# Tuning an antibody Fv against a bacterial translation initiation inhibitor

A loop histidine, with a proline beside it, marked the site on the target, a translation initiation inhibitor from Pseudomonadota. Both chains of the starting antibody Fv reached this histidine. All structures and binding effects described here were predicted by a model, and none was measured in an experiment.

Target sequence: MADTIPVDLPQLAQPFSWATRAAGLMFTGHGPVDASGAIAGDTMTEQARITLDNLAKAVAAAGATMDDVAQVLVYLSDVKAMPDFDAEYRRHFRAPYPNRTCVGVQGFAHPAMRVELVAYVALPAERA

Starting Fv: VH: QVQLVQSGAEVKKPGASVKVSCKAFGYKYTSLLIHWVRQAPGQGLEWVGWILPSDGKTNYAQKFQGRVTMTRDTSISTAYMELSRLRSDDTAVYYCAREDPIDQPLAIWGQGTMVTVSS VL: DIQMTQSPSSVSASVGDRVTIACRASESVSDALNWYQQRPGKAPQLLIYAASFLQSGVPSRFSGSGSGTDFTLTINSLQPEDFATYYCQQYLNWKLTFGGGTKLEIK

Predicted structure:
């Protein structure tokens, strides 16, 4: 049974939760959404920073750290921008890195998006 | 205060072109879509297309494909719609409208620009 | 393109009445449906977004319902300022279509 994890990110009208937990894992997905709910950032660098900051906020809300991220699935509008994404990614993760796949896609839910990601996080054990 | 201010009324002859401007105030003008919607006298609303100011990407209604060009100048926070090969049934008020960040409806509208096409 | 059909095209009603306006999409638009009010000589104003969410500053006498292909705008206890034209609009895949409009007139 999956439970929602409250995250201090804008409540959007679309039918999703920012994060859920089930079976010792957190399931979360993020794009470059700012506090107003708008897509923010004009470049891959800016959007990657916003997206990864949103991920970090959600991970912290679950009582975890970025070191607890087990897998990241990265979607880019242009795979040639991967070096710009990776520069920001290295600021949010350290070795040993989570498992990762990064692919180019035809598009996203909003035309301004350049990046979206899904992360799976190993949750810390609850107090016994 | 968020506001869209459009250029003034235009009178054109058939076959000419018109370029309407839409200047944005009160927000950073890049990643929110600017839509153009027209309304002929006594008629309903008709979507013309949108432009994304951050990169200039556009999407036009099929009816206008090949006759409409949307552009922007981000340095002055202004979007433009140009309609060419005008005919009398292009006579309408042309509105620009900005999407809202939440679920992205057209929440902010310009005042409208009357374009009259007559011989 | 997704076609939007509004009914009725006009309605006459009195202050205090309840009015219901219907909007039907030619194919499912999920909840990607907005409602606008337009007074004569003015730009449209957003009332309802995502089928049922009330825009900030809009009186609670307005409500929206529906999903998929069939949508309804309801105005409870009409006020003099509500006599205007109402449009539905879908935005699935960021290609917008408007309904034909419903003119609400004072009886």
């Amino acid at each position: 049974m999956a439970d929602t994890i409250p995250v201090d990110l804008p409540q959007l009208a679309q039918p999703f939760s920012w994060a859920t937990r089930a079976a010792g894992l957190m399931f979360t997905g993020h794009g470059p959404v700012d506090a107003s709910g708008a897509i923010a950032g004009d470049t891959m660098t800016e959007q990657a920073r916003i997206t990864l900051d949103n991920l970090a906020k959600a991970v912290a809300a679950a009582g975890a750290t970025m070191d607890d991220v087990a897998q990241v699935l990265v979607y880019l509008s242009d795979v040639k921008a991967m070096p710009d994404f990776d520069a920001e990614y290295r600021r949010h993760f350290r070795a040993p890195y989570p498992n990762r796949t990064c692919v180019g896609v035809q598009g996203f839910a909003h035309p301004a998006m350049r990046v979206e990601l899904v992360a799976y996080v190993a949750l810390p054990a609850e107090r016994a | 205060q968020v506001q869209l201010v459009q250029s003034g009324a235009e009178v054109k002859k058939p076959g000419a072109s018109v370029k309407v401007s839409c200047k944005a105030f009160g927000y950073k003008y890049t990643s929110l879509l600017i839509h153009w919607v027209r309304q002929a006298p006594g008629q309903g609303l008709e979507w013309v297309g949108w432009i994304l100011p951050s990169d200039g990407k556009t999407n036009y209604a099929q009816k206008f494909q090949g006759r409409v060009t949307m552009t922007r100048d981000t340095s002055i926070s202004t979007a433009y719609m140009e309609l060419s090969r005008l005919r009398s049934d292009d006579t309408a008020v042309y509105y620009c409208a900005r999407e809202d960040p939440i679920d992205q409806p057209l929440a902010i509208w310009g005042q409208g620009t009357m374009v009259t096409v007559s011989s | 393109d997704i076609q939007m059909t509004q009914s009725p095209s006009s309605v006459s009603a009195s202050v205090g009445d309840r009015v219901t306006i219907a909007c039907r999409a030619s194919e499912s638009v999920s909840d990607a449906l907005n409602w606008y009010q337009q007074r004569p000589g003015k730009a449209p104003q957003l009332l309802i977004y995502a089928a049922s969410f009330l825009q900030s500053g809009v009186p609670s006498r307005f409500s929206g319902s529906g999903s998929g292909t069939d949508f309804t705008l309801t105005i409870n206890s009409l006020q003099p300022e509500d006599f205007a034209t109402y449009y539905c609009q879908q935005y699935l895949n960021w290609k917008l279509t408007f309904g034909g409009g419903t003119k609400l007139e004072i009886k």

Residues are numbered sequentially along each chain, not by an antibody scheme. Each round made one or more swaps in the template, the best design up to that point.

## Round 1: light-chain F53L

Light-chain F53, in CDR-L2, had no lasting contact with the target. With leucine there, the variant was expected to be an equivalent binder, and the template was kept. The leucine made no steady contact either, which may explain the tolerance, although heavy-chain L33 gained packing against target H110.

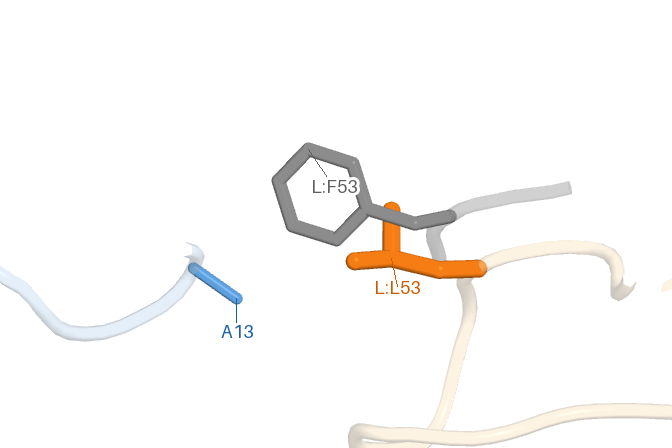
Light-chain F53L near target A13, with the old side chain gray, the new one orange and the target blue. In every panel, a dashed line is a polar contact in that particular model; a bond that most other predictions lack is treated as absent in the text.

## Round 2: light-chain A50R

Light-chain A50, also in CDR-L2, only grazed target A13. Arginine was expected to make a weaker binder and was dropped. The complex could not be modelled with confidence, so the cause was uncertain, but a long, charged side chain may not have fitted where a methyl group had sat.

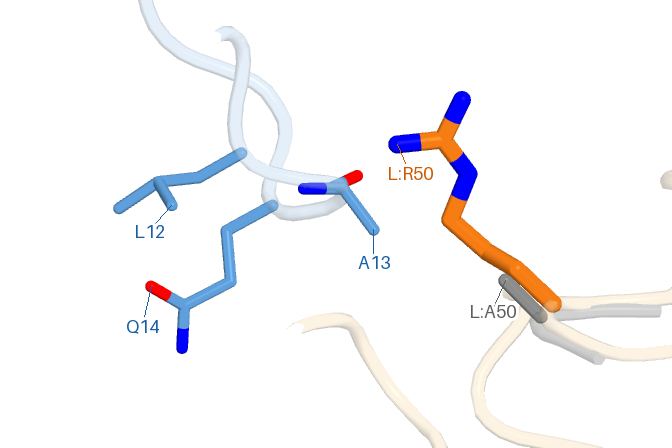
Light-chain A50R beside target L12, A13 and Q14.

## Round 3: light-chain S30D

Aspartate replaced light-chain S30, a CDR-L1 residue with no consistent target partner. This variant was expected to be a weaker binder, so serine stayed. No reliable binding arrangement emerged, and the contacts did not explain the loss.

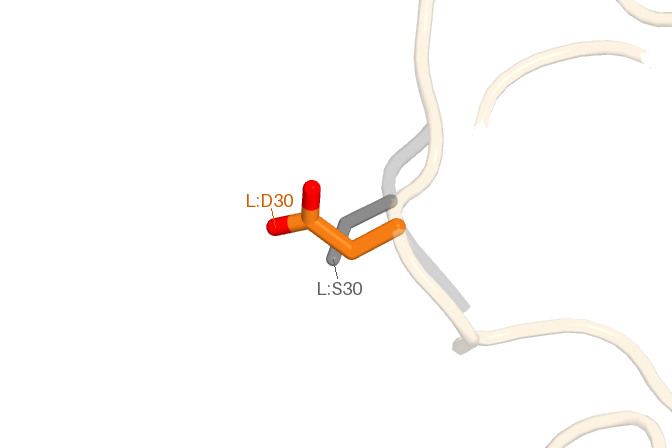
Light-chain S30D, with no target residue close enough to be drawn.

## Round 4: heavy-chain L52Q

Heavy-chain L52, in CDR-H2, rested against target A112. A weaker binder was expected from the swap to glutamine, and the template stood. The variant's placement on the target was uncertain, but a polar amide plausibly suited the alanine's methyl group less well than leucine had.

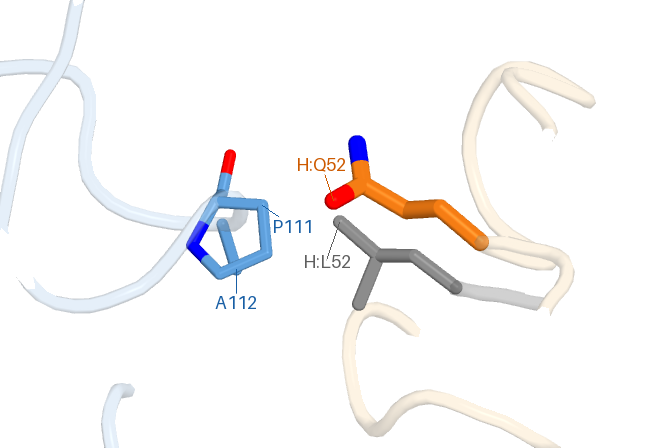
Heavy-chain L52Q beside target P111 and A112.

## Round 5: heavy-chain P101R

In CDR-H3, heavy-chain P101 lay against target G37 and A38. With arginine in its place, the design was expected to be a much stronger binder, and it became the template.

The arginine still packed against target G37 and added hydrogen bonds to the backbone of Q11 and S36. In CDR-H1, heavy-chain Y29 gained packing on target A40, while the backbones of heavy-chain T30 and S31 bonded to target D42. Arginine's reach and hydrogen-bond donors probably let it bridge separate target loops, which proline could not do.

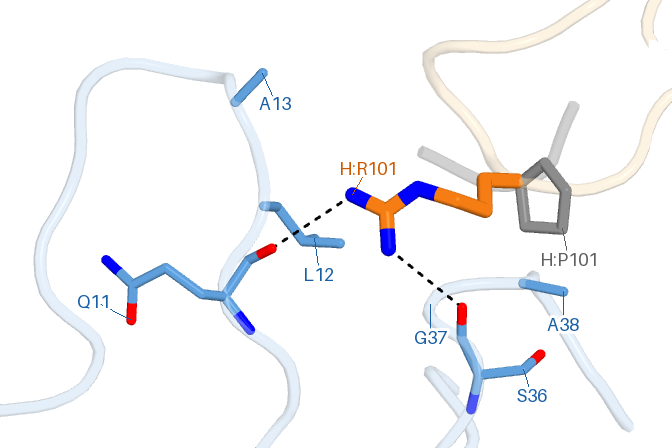
Heavy-chain P101R among target Q11 to A13 and S36 to A38.

## Round 6: heavy-chain T30R

Heavy-chain T30 hydrogen-bonded to target D42 through both its side chain and its backbone. The arginine variant was expected to bind about as well and was not adopted.

Only the backbone bond survived at this position, and no salt bridge formed. Heavy-chain S31 gained bonds to target G41 and D42 but lost its bond to I39, and heavy-chain Y29 left target A40. These gains and losses may have cancelled.

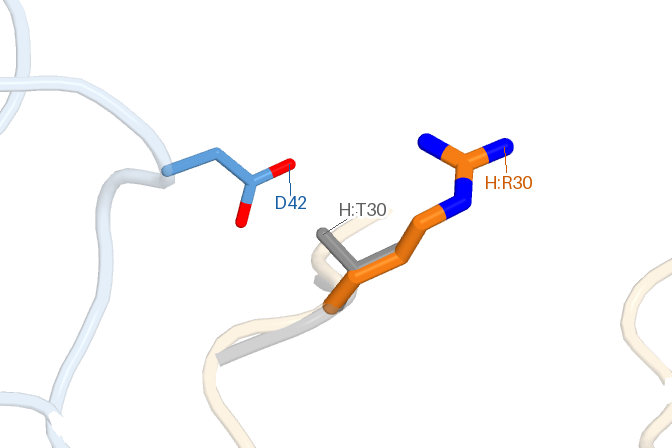
Heavy-chain T30R next to target D42.

## Round 7: heavy-chain T30N

The same threonine, still bonded to target D42, was next swapped for asparagine. The result was expected to be a stronger binder and was carried forward.

Heavy-chain N30 kept both kinds of hydrogen bond to target D42, and heavy-chain S31 now packed against target I39. The short amide may have preserved the bonding that arginine lost while letting the loop settle more snugly than threonine did.

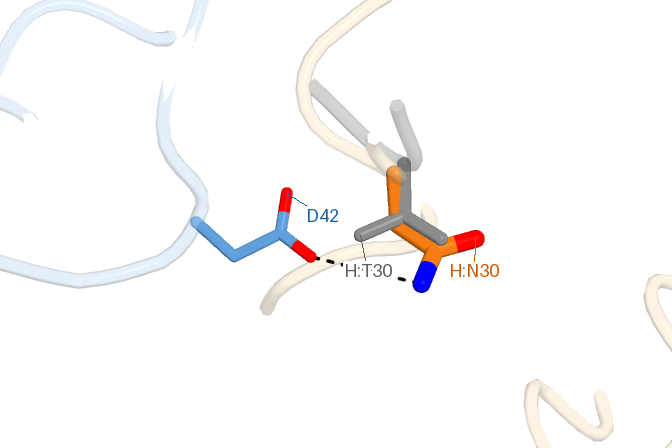
Heavy-chain T30N next to target D42.

## Round 8: heavy-chain L32Y

Heavy-chain L32, in CDR-H1, lightly brushed target A38 and I39. Tyrosine was expected to give a comparable binder, so leucine remained. The new ring and heavy-chain I102 both packed against target A38, but heavy-chain S31 lost its packing on target I39, possibly an even trade.

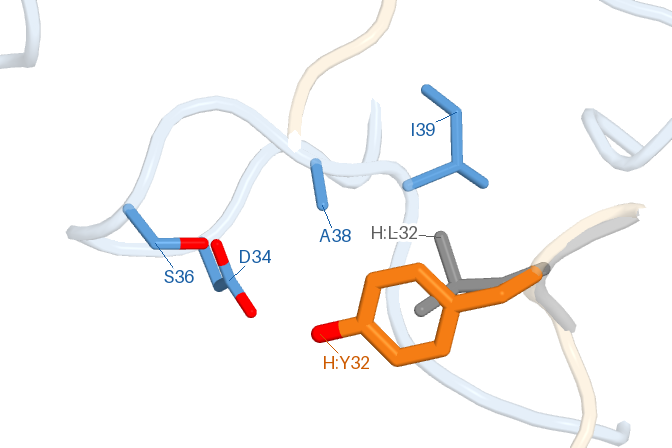
Heavy-chain L32Y with target D34, S36, A38 and I39.

## Round 9: heavy-chain N30K/W50L

This round changed heavy-chain N30, hydrogen-bonded to target D42, along with heavy-chain W50, which leaned on target P111 from CDR-H2. The combination was expected to be a weaker binder and was set aside.

The lysine kept the backbone bond, packed against target D42 and formed a salt bridge with it. However, the leucine made no steady contact, and heavy-chain S31 stopped packing on target I39. Aromatic rings pack well against proline, so losing the tryptophan may have outweighed the salt bridge, though neither swap was tested alone.

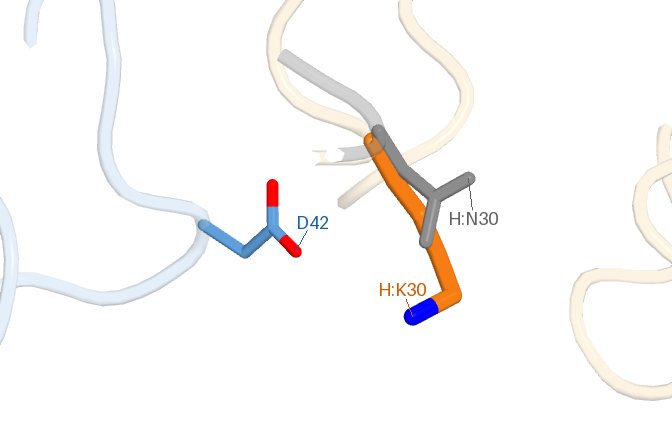
Heavy-chain N30K next to target D42.

## Round 10: heavy-chain L32W

Tryptophan replaced heavy-chain L32 at the fringe of target A38 and I39. Expected binding was essentially unchanged, and so the template was retained. The indole found no lasting partner, although heavy-chain I102 again gained packing on target A38. Together with the tyrosine result, this suggested that extra bulk here offered little.

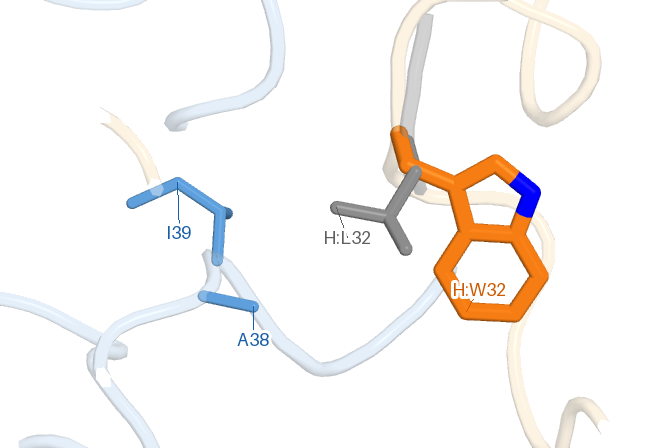
Heavy-chain L32W near target A38 and I39.

## Round 11: heavy-chain L52F

Heavy-chain L52, in contact with target A112, was swapped for phenylalanine. The variant was expected to be a much weaker binder and was discarded.

The ring still met target A112, and heavy-chain S54 gained a hydrogen bond to target R114, but heavy-chain Y29 lost its packing along target A40, G41 and D42. The larger side chain may have shifted the neighbouring CDR-H1. With glutamine also disfavoured, the position seemed to need both nonpolar character and moderate size.

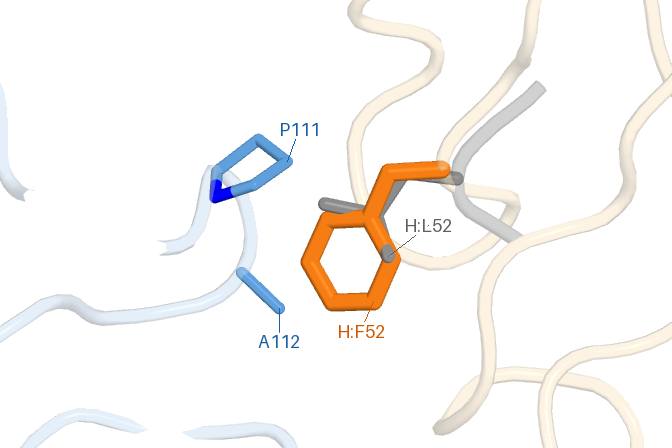
Heavy-chain L52F beside target P111 and A112.

## Round 12: heavy-chain S31N

Heavy-chain S31 packed against target I39 and bonded to that residue's backbone, while its own backbone bonded to target D42. Asparagine was expected to yield a weaker binder, and serine was kept.

The asparagine touched target I39 and A112 but bonded to the backbone of G41 instead. Heavy-chain Y29 came away from target G41 and D42, and heavy-chain N30 lost its backbone bond to D42. Light-chain W94 gained packing on target A109, apparently too little to offset the disturbance in CDR-H1.

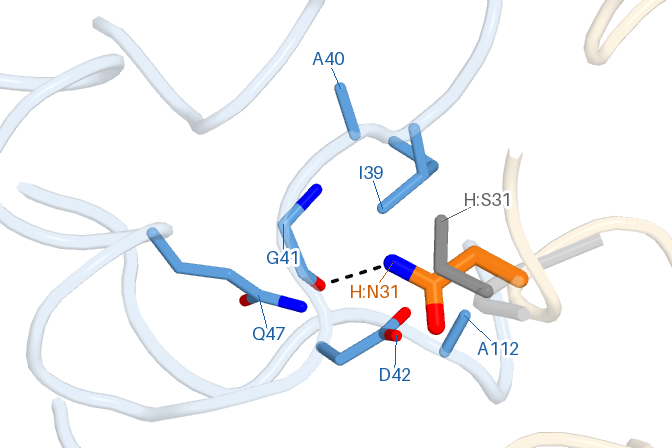
Heavy-chain S31N among target I39 to D42, Q47 and A112.

## Round 13: light-chain L92I

Light-chain L92, in CDR-L3, did not consistently reach the target. Its isoleucine variant was expected to be neither a stronger nor a weaker binder and was not taken up. Isoleucine likewise made no steady contact, as might be anticipated for so conservative a swap.

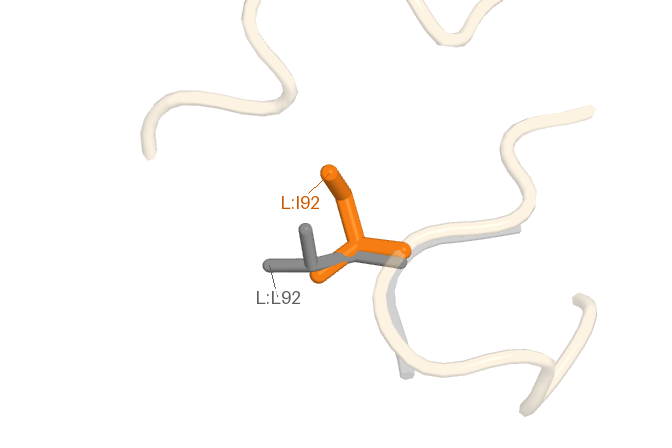
Light-chain L92I, with no target residue near enough to be shown.

## Round 14: heavy-chain E99P/D103S

In CDR-H3, heavy-chain E99 packed against and hydrogen-bonded to target H110, while heavy-chain D103 lay against target A13 and bonded to its backbone. Swapping them for proline and serine was expected to produce a much weaker binder, so both acids stayed.

The model gave no trustworthy placement for this variant. Proline cannot replace a carboxylate's hydrogen bond and may have bent the loop, while serine may have fallen short of target A13. Their effects could not be separated.

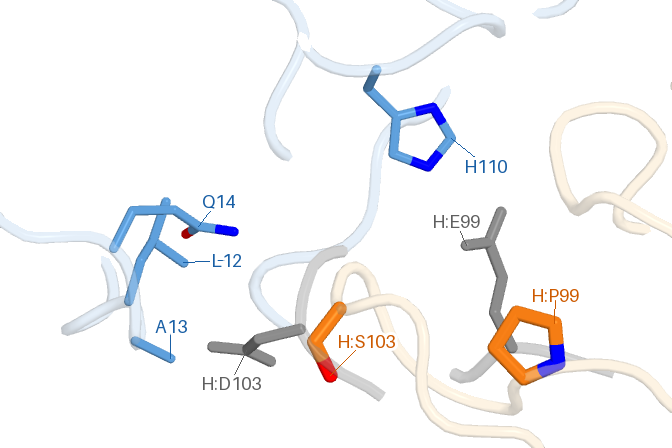
Heavy-chain E99P/D103S with target L12, A13, Q14 and H110.

## Round 15: heavy-chain P53L/E99D

Heavy-chain P53, in CDR-H2, had no steady target contact, whereas heavy-chain E99 packed against and bonded to target H110. With leucine and aspartate in their places, the design was expected to be a stronger binder and became the template.

The aspartate kept the hydrogen bond without the packing, and the leucine found no steady partner. New packing joined heavy-chain Y29 to target E46, heavy-chain D103 to target L12, and light-chain Y49 to target A13. A shorter acid may have drawn the surfaces together, or removing proline may have relaxed CDR-H2, but neither swap could be credited alone.

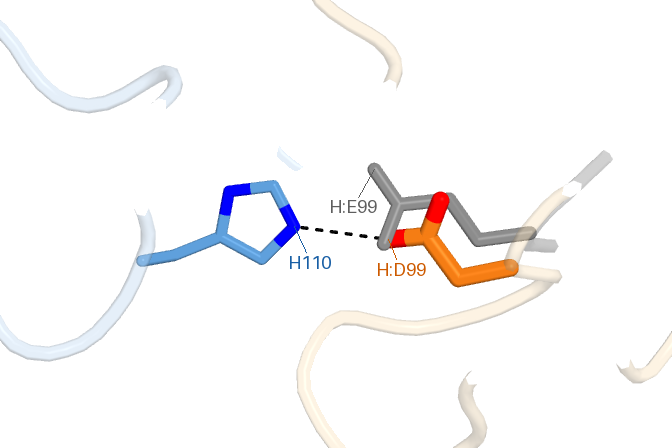
Heavy-chain E99D next to target H110.

## The final design: heavy-chain T30N/P53L/E99D/P101R

The round 15 design was the best overall. It was expected to be a much stronger binder than the start, and its interface was modelled with confidence.

Final Fv: VH: QVQLVQSGAEVKKPGASVKVSCKAFGYKYNSLLIHWVRQAPGQGLEWVGWILLSDGKTNYAQKFQGRVTMTRDTSISTAYMELSRLRSDDTAVYYCARDDRIDQPLAIWGQGTMVTVSS VL: DIQMTQSPSSVSASVGDRVTIACRASESVSDALNWYQQRPGKAPQLLIYAASFLQSGVPSRFSGSGSGTDFTLTINSLQPEDFATYYCQQYLNWKLTFGGGTKLEIK

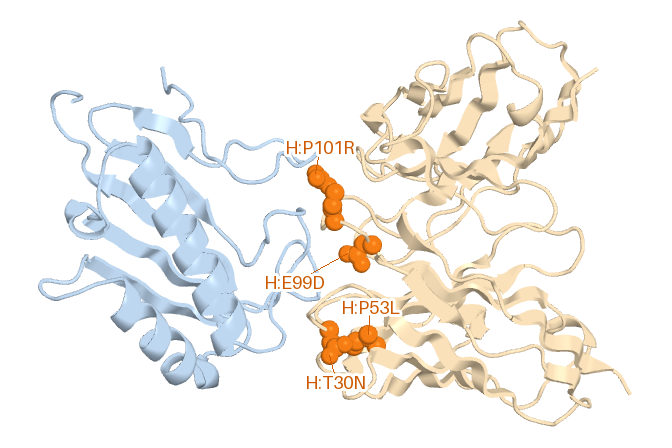
The final complex, with the target pale blue, the binder pale orange and the side chains of heavy-chain T30N/P53L/E99D/P101R as orange spheres.

## What this target wanted from a binder

Around target H110 and P111, the predictions favoured an acid at heavy-chain 99 to bond with the histidine, and nonpolar packing from heavy-chain L33 and W50 and light-chain W94. Target A112 was best matched by leucine at heavy-chain 52.

Elsewhere, the target offered mostly loop backbone. The favoured design reached it with arginine at heavy-chain 101, supported by the nonpolar I102 and acidic D103 of the same loop. Along target A38 to D42, it used heavy-chain Y27 and Y29 for packing, with asparagine at 30 and a small serine at 31 for hydrogen bonds.

The predictions argued against glutamine or phenylalanine at heavy-chain 52, asparagine at heavy-chain 31, the heavy-chain pairs N30K/W50L and E99P/D103S, and the charges added by light-chain A50R and S30D. Swapping among large, uncharged side chains at heavy-chain 32 or light-chain 53 and 92 made little predicted difference.